# Shaping a minibinder against mycothiol acetyltransferase

How can a small protein suit a surface that mixes aromatic rings, charged side chains and backbone hydrogen-bonding groups? This site on mycothiol acetyltransferase from Streptosporangiales poses that problem for a 68-residue minibinder. All structures and binding outcomes here are computed, not measured.

Target sequence: MSTERFVRTAREADIGTVVDVQVAAWRSMYSPLLPDSALAEIDSEEAAERFRVQWRDSLVNPPTSRHRLLVATDRREVVGFAALGPAGDPDCWPGTDAEVYALHVHPDRVRDGHGSRLLNAAVDHLIDDGFHTALLWVLESPNPLRSFAEAAGWRFDGATRELNLGSPLPMVRLHAAVGG

Starting binder: MTEEERFTRRLRALASPWFLPELLLKGATILYRLPLPDDRVFEVEYSRDSFEDPERSEGRIVPAPGAR

Backbone model:
Amino acid sequence: MSTERFVRTAREADIGTVVDVQVAAWRSMYSPLLPDSALAEIDSEEAAERFRVQWRDSLVNPPTSRHRLLVATDRREVVGFAALGPAGDPDCWPGTDAEVYALHVHPDRVRDGHGSRLLNAAVDHLIDDGFHTALLWVLESPNPLRSFAEAAGWRFDGATRELNLGSPLPMVRLHAAVGG
Amino acid sequence: MTEEERFTRRLRALASPWFLPELLLKGATILYRLPLPDDRVFEVEYSRDSFEDPERSEGRIVPAPGAR
């Protein structure tokens, strides 16, 4: 492992960059799929401020010690983040079922191992926190995150959702055994 | 209590609005479809209002497409 690359717990000073990564990743993911008005909402300063407040509060007042926000750094630059904790889906048991709520790498830094480092670190934390199963929601259409997760052994479990951001975006839930 | 009420109650108890960040975008909604035994599906739709007032969200159990 490079001595210049780490995955660590996010700090309050990271939140601005976490939101920048989130917005950039969403714009990259959603630009071919959504109308310009929805993309403008994603880029809006009003939305960015809501996300800064949300992530700062998540860091200062996490609902449990099992809710974690991680950042991937490269030469002290935050290049990606992951959010993880107990699964909230109604068919899950939050005592033993976890979810990776978000996993994003800045679009300019993709395909350089940062997604793998984040997912591996997230799974390590989920194992340490006593979870047995982890969930990850991905777009249904072929995409790099889905391909990466499936190659790592995550499988579609039959649950779907439709995220509507001005156009419907079909999603599928992947699951993997952890710690078991 | 019906299965729908039980699933809706679990959803309301377990939902955490701060971990569904797409719902902070104006007009965003999410419709879940969770498979159940006997070719049934539990459906529930969320919006930002659903997390601020969980009573505004109701799930229902419907036959899966193509069932029978």
């Amino acid at each position: 492992m490079s001595t210049e690359r780490f995955v660590r717990t996010a700090r309050e000073a990271d939140i601005g960059t976490v939101v920048d990564v989130q917005v950039a990743a969403w714009r990259s993911m959603y630009s071919p799929l959504l109308p310009d008005s929805a993309l403008a909402e994603i880029d809006s300063e009003e939305a960015a401020e809501r996300f800064r407040v949300q992530w700062r509060d998540s860091l200062v007042n996490p609902p449990t010690s099992r809710h974690r926000l991680l950042v991937a750094t490269d030469r002290r630059e935050v290049v990606g983040f992951a959010a993880l904790g107990p699964a909230g889906d109604p068919d899950c048991w939050p005592g033993t079922d976890a979810e990776v709520y978000a996993l994003h790498v800045h679009p300019d830094r993709v395909r350089d191992g940062h997604g793998s480092r984040l997912l591996n670190a997230a799974v390590d934390h989920l194992i340490d926190d006593g979870f047995h199963t982890a969930l990850l929601w991905v777009l249904e259409s072929p995409n790099p995150l889905r391909s990466f997760a499936e190659a790592a052994g995550w499988r579609f479990d039959g649950a779907t959702r439709e995220l509507n951001l001005g156009s419907p975006l079909p999603m599928v839930r992947l699951h993997a055994a952890v710690g078991g | 209590m019906t299965e729908e009420e039980r699933f809706t109650r679990r959803l309301r108890a377990l939902a955490s609005p701060w971990f569904l960040p797409e719902l902070l975008l104006k007009g965003a909604t999410i419709l879940y479809r969770l498979p159940l035994p006997d070719d049934r599906v539990f459906e529930v739709e969320y919006s930002r209002d659903s997390f601020e007032d969980p009573e505004r969200s109701e799930g229902r159990i419907v036959p899966a497409p193509g069932a029978r």

Substitutions are always in the binder. Each design is built on, and compared with, the best so far, called the baseline.

## Design 1

What is the binding verdict on p.Leu25Phe with p.Ile30Arg?

Prediction: Unfavorable, with much weaker binding. In the baseline, loop residue Leu25 nestles among target Trp26, Glu41, Ile42, Phe51 and Leu165, while Ile30, in the binder's first strand, lies against target Arg161 and Leu163. The variant cannot be placed reliably, and this pair alone cannot show which substitution is responsible.

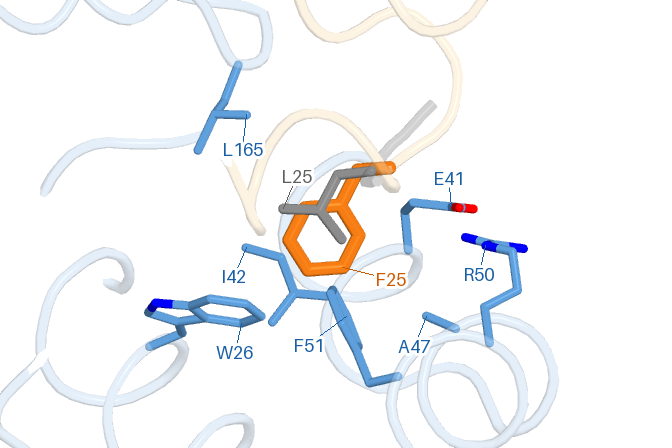
Substitution p.Leu25Phe, old side chain gray and new orange, with target residues including Trp26, Ile42 and Phe51 in blue. Dashes in these pictures mark polar contacts in a single prediction; a bond that most other predictions lack is treated as absent in the text.

## Design 2

Does the binder attach better after p.Ile30Arg alone?

Prediction: No, it attaches far less well. This substitution suffices to leave the binding position uncertain, plausibly because it trades a hydrophobic contact for a positive charge beside target Arg161.

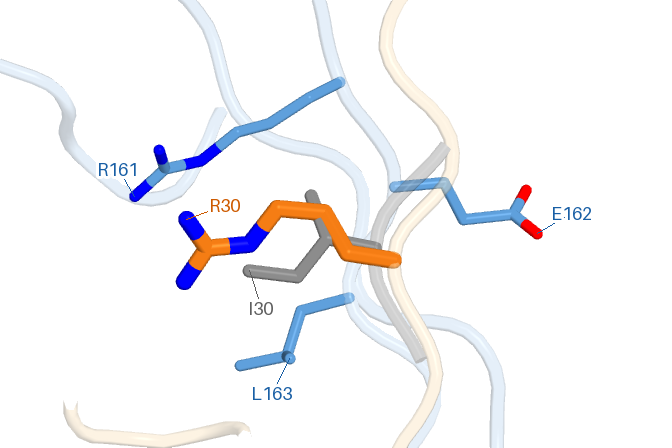
Substitution p.Ile30Arg beside target Arg161, Glu162 and Leu163.

## Design 3

How does affinity change with p.Lys26Arg?

Prediction: Affinity holds steady, and the baseline stays. Either loop residue touches target Glu41 and hydrogen-bonds to it through the binder's backbone. Arginine also brings its charge near target Arg50, against which binder Leu24 stops packing.

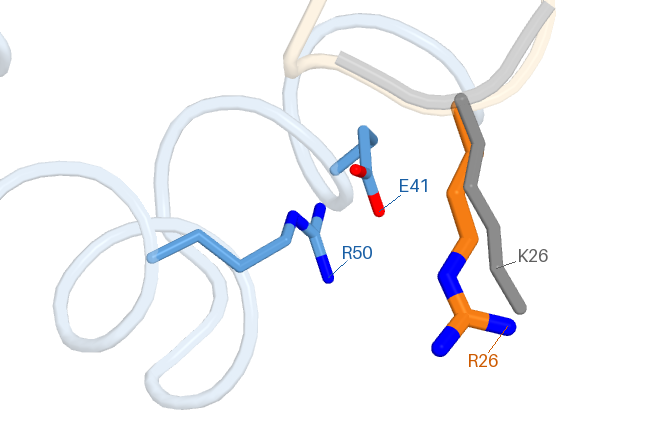
Substitution p.Lys26Arg with target Glu41 and Arg50.

## Design 4

What is the verdict on p.Phe19Thr?

Prediction: Favorable, with stronger binding, making this the baseline. Both loop residues rest against target Tyr101, and binder Leu24 loses its packing on target Arg50. A smaller, more polar side chain may fit more comfortably, though the contacts do not establish why.

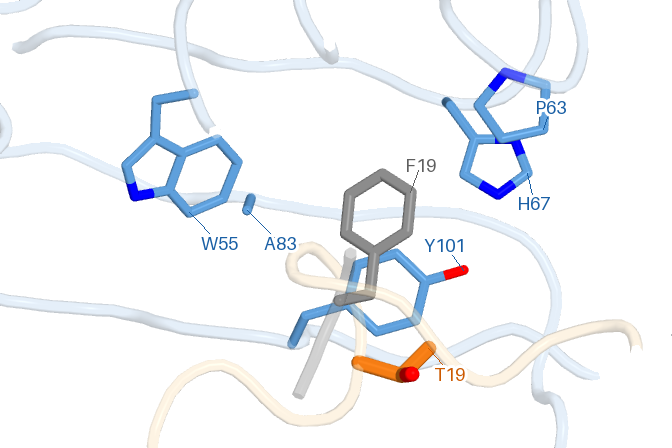
Substitution p.Phe19Thr with target Trp55, His67 and Tyr101.

## Design 5

Do p.Thr19Pro and p.Arg48Pro improve attachment?

Prediction: No, the binder attaches less well. Pro19 still meets target Tyr101, and loop residue Pro48 removes a like charge near target Arg50, but binder Arg10 loses its hydrogen bond to the backbone of target Pro90. Either proline might strain its loop.

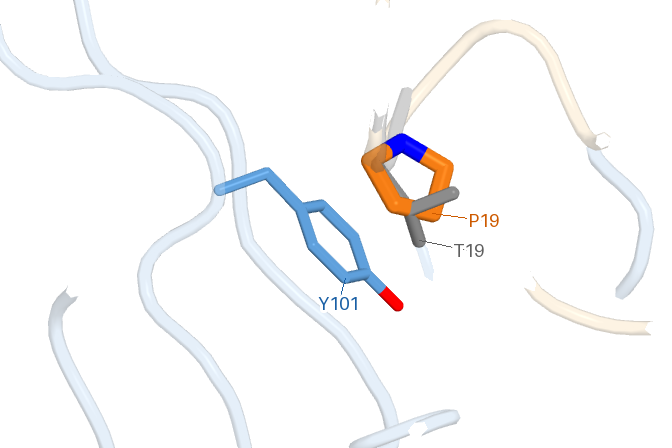
Substitution p.Thr19Pro beside target Tyr101.

## Design 6

What happens to affinity with p.Leu11Phe?

Prediction: It stays about level, so leucine remains. Both side chains reach from the binder's first helix to target Pro90, and the ring finds no additional partner.

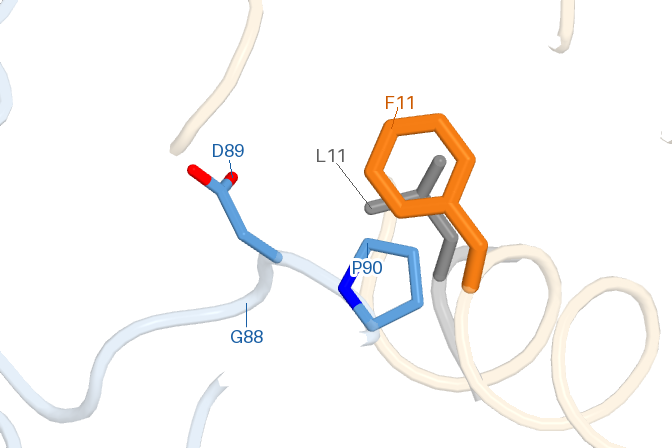
Substitution p.Leu11Phe with target Gly88, Asp89 and Pro90.

## Design 7

How does binding fare with p.Thr29Asn?

Prediction: It is much weaker. The strand's backbone hydrogen bond with target Asn164 survives, but binder Pro17 and Leu24 lose contact with target Gln54, and Leu24 loses its backbone hydrogen bond to target Arg50. Threonine's branched side chain favors strands and may help position the preceding loop.

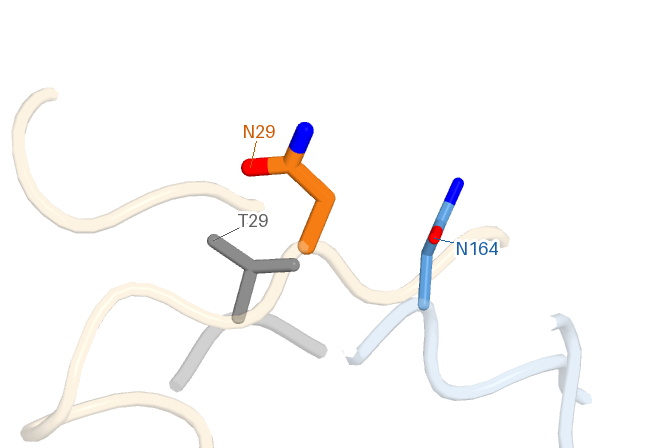
Substitution p.Thr29Asn beside target Asn164.

## Design 8

Does the binder hold on better after p.Tyr32Lys and p.Ser57Val?

Prediction: Yes, and both enter the baseline. In the first strand, Lys32 keeps tyrosine's packing against target Trp137 and Arg161, gives up the hydrogen bond to Arg161 and forms a salt bridge with target Asp89. Its charge sits near target Arg161, which now pairs with binder Glu22. Target Arg50 gains contact with binder Phe51 and no longer has binder Arg48 nearby.

Val57, in the third strand, makes no lasting target contact, just like serine. The salt bridges plausibly explain the gain, but neither substitution is tested alone.

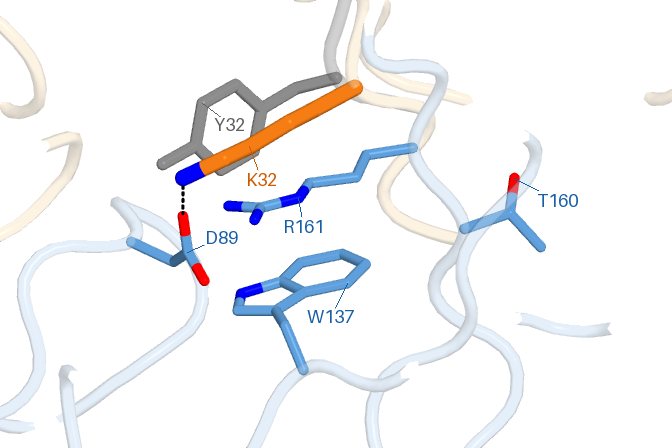
Substitution p.Tyr32Lys with target Asp89, Trp137 and Arg161.

## Design 9

How does affinity respond to p.Leu31Lys with p.Arg33Phe?

Prediction: It holds steady, and neither is kept. Both strand positions retain their backbone hydrogen bonds, to target Glu162 and Thr160 respectively. Phe33 adds packing against Thr160, while binder Leu14, Trp18 and Pro21 lose some of theirs.

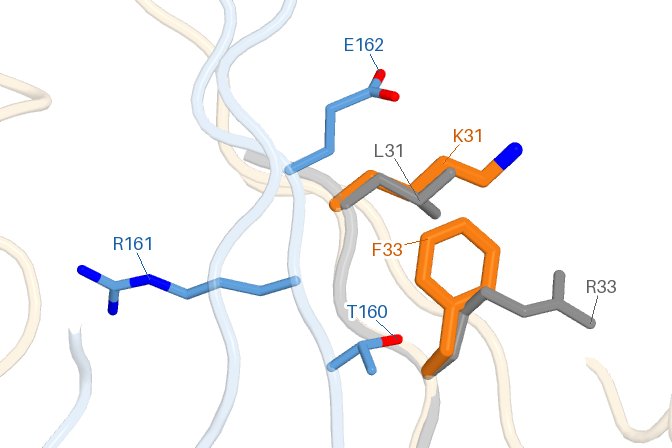
Substitutions p.Arg33Phe and p.Leu31Lys with target Thr160, Arg161 and Glu162.

## Design 10

What is the verdict on p.Thr19Leu with p.Lys26Asn?

Prediction: Unfavorable, with weaker binding. The loop positions keep their respective contacts with target Tyr101 and Glu41. However, binder Glu22 exchanges its salt bridge with target Arg161 for a hydrogen bond to target Tyr30, and binder Leu14 leaves target Pro94. Either substitution could be responsible.

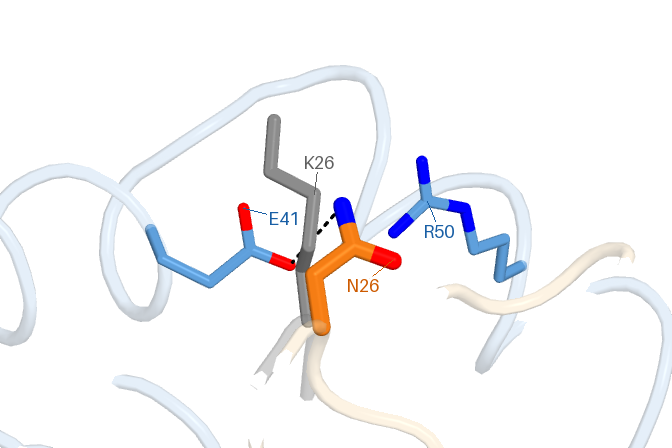
Substitution p.Lys26Asn with target Glu41 and Arg50.

## Design 11

Is attachment better after p.Arg33Asn?

Prediction: No, it is far poorer. Arg33 pairs backbone to backbone with target Thr160, whereas the variant has no dependable bound arrangement. Since phenylalanine is tolerated here, asparagine's low strand preference is a likelier cause than the lost charge.

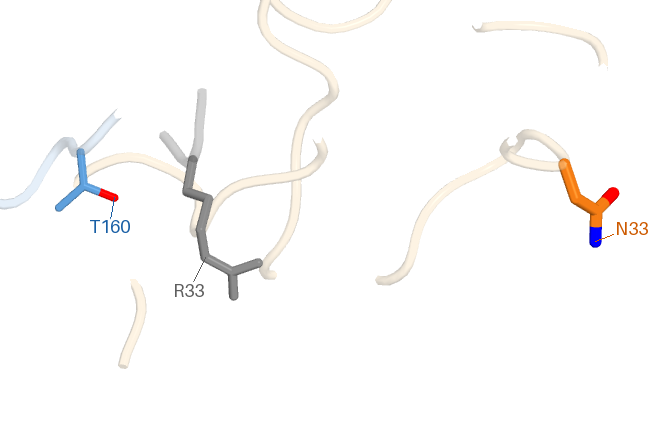
Substitution p.Arg33Asn, overlaid on the baseline's pose, beside target Thr160.

## Design 12

What do p.Leu25Gln and p.Leu34Gln do to affinity?

Prediction: Affinity falls sharply, and no convincing complex emerges. In the baseline, Leu25 fills its largely hydrophobic pocket, and strand residue Leu34 touches target Pro90, Asp91 and Trp137. Burying a polar amide is probably costly, but the two effects cannot be separated.

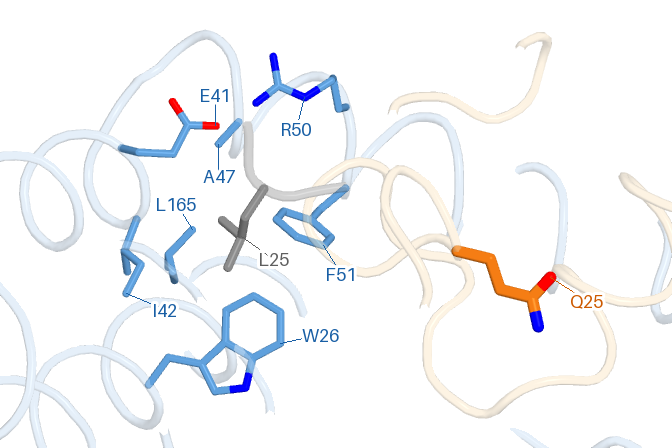
Substitution p.Leu25Gln, overlaid on the baseline's pose, among target Trp26, Ile42, Phe51 and Leu165.

## Design 13

What is the binding verdict on p.Arg33Lys?

Prediction: Indifferent, with no real change, so arginine stays. Lysine preserves the backbone hydrogen bond with target Thr160, as might be expected of another long, positive side chain.

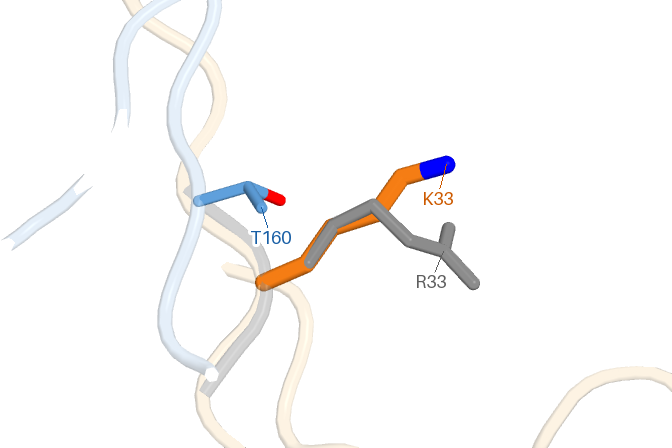
Substitution p.Arg33Lys beside target Thr160.

## Design 14

Does the binder attach better with p.Ala28Gly and p.Lys32His?

Prediction: No, it attaches less well. Loop residue Ala28 packs against target Leu165, which glycine only grazes. His32 makes a hydrogen bond to target Asp89 in place of the salt bridge, and binder Glu22 loses its bridge to target Arg161. Lost charge pairing, a looser loop or both may be to blame.

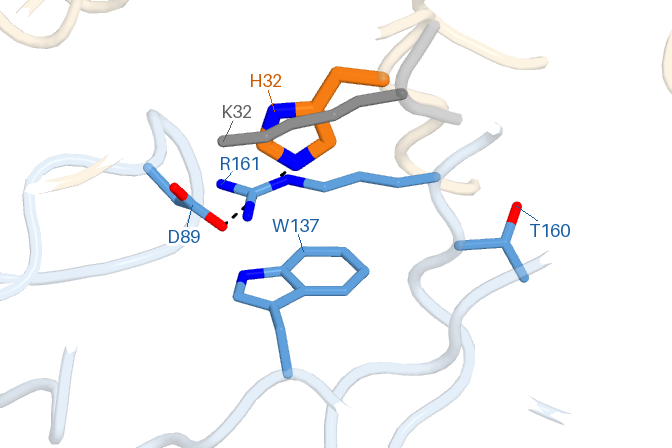
Substitution p.Lys32His with target Asp89, Trp137 and Arg161.

## Design 15

How does affinity change with p.Leu11Ala?

Prediction: Affinity rises, and alanine joins the baseline. The smaller helix residue still touches target Pro90, while binder Leu14 and Ile30 lose packing against target Pro94 and Arg161 respectively. These contacts do not explain the gain.

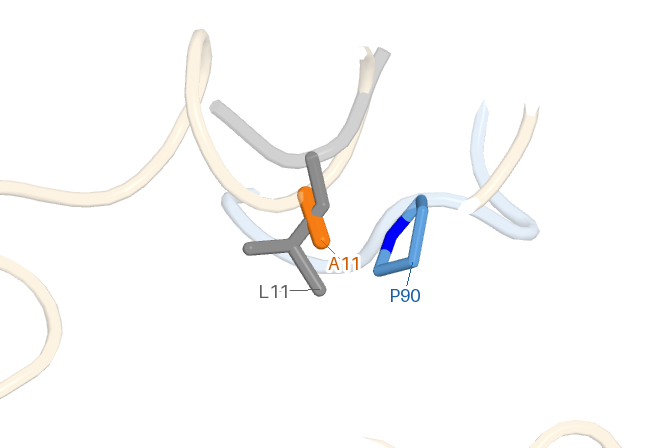
Substitution p.Leu11Ala beside target Pro90.

## Design 16

How does binding fare with p.Leu31Ala and p.Arg33His?

Prediction: There is no real change, and the baseline stands. Binder Trp18 loses contact with target Leu69, but the backbone bonds to target Glu162 and Thr160 persist, suggesting that these strand positions work mainly through their backbones.

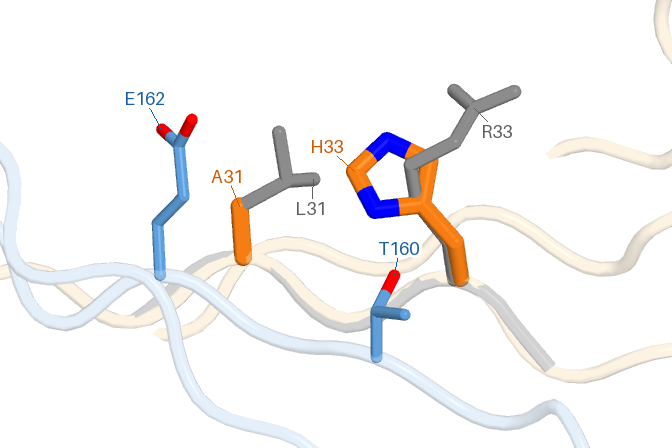
Substitutions p.Arg33His and p.Leu31Ala with target Thr160 and Glu162.

## Design 17

Does p.Ala28Ile improve attachment?

Prediction: No, it is about as before, so alanine stays. Isoleucine likewise rests on target Leu165. Binder Thr19 gains contact with target Gly88, while binder Trp18 slips away from target Leu69.

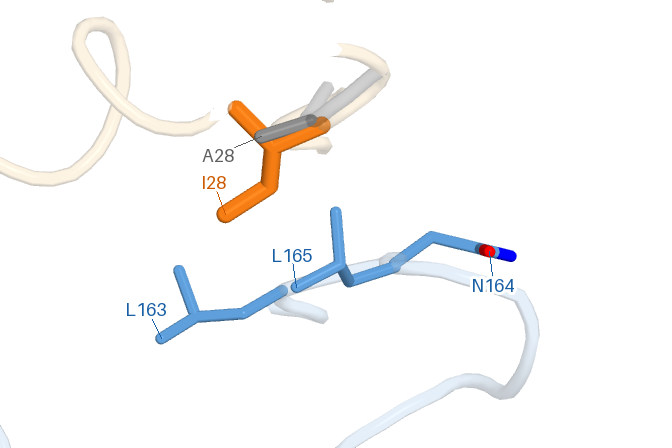
Substitution p.Ala28Ile with target Leu163, Asn164 and Leu165.

## The resulting binder

Design 15 is the best overall. It carries p.Leu11Ala, p.Phe19Thr, p.Tyr32Lys and p.Ser57Val, and is predicted to bind far better than the start, with a confidently modelled interface.

Final sequence: MTEEERFTRRARALASPWTLPELLLKGATILKRLPLPDDRVFEVEYSRDSFEDPERVEGRIVPAPGAR

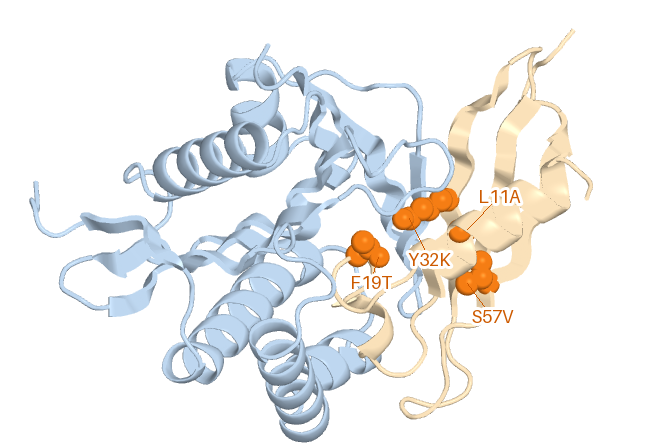
The final complex, with the target pale blue, the binder pale orange and side chains that differ from the start as orange spheres.

## What this target wants

The predictions favor a binder strand whose positions 29, 31 and 33 pair with the backbone of target Asn164, Glu162 and Thr160. Positions 31 and 33 accept varied side chains, but asparagine is best avoided at 29 and 33. Between them, the favored binder has hydrophobic Ile30, rather than arginine, against target Leu163, and positive Lys32 reaching target Asp89.

In the preceding binder loop, aromatic Trp18 lies among target Trp55, His67 and Tyr101, acidic Glu22 pairs with target Arg161, and Leu25 fills the pocket around target Trp26 and Phe51. Binder Phe7, Ala11, Leu34 and Phe42 give target Pro90 a nonpolar cover. Small residues do best among those tried at binder positions 11 and 19, namely alanine and threonine.

The predictions also caution against proline at binder position 19 or 48, glutamine at 25 or 34, glycine at 28 and histidine at 32, though that evidence comes only from paired substitutions.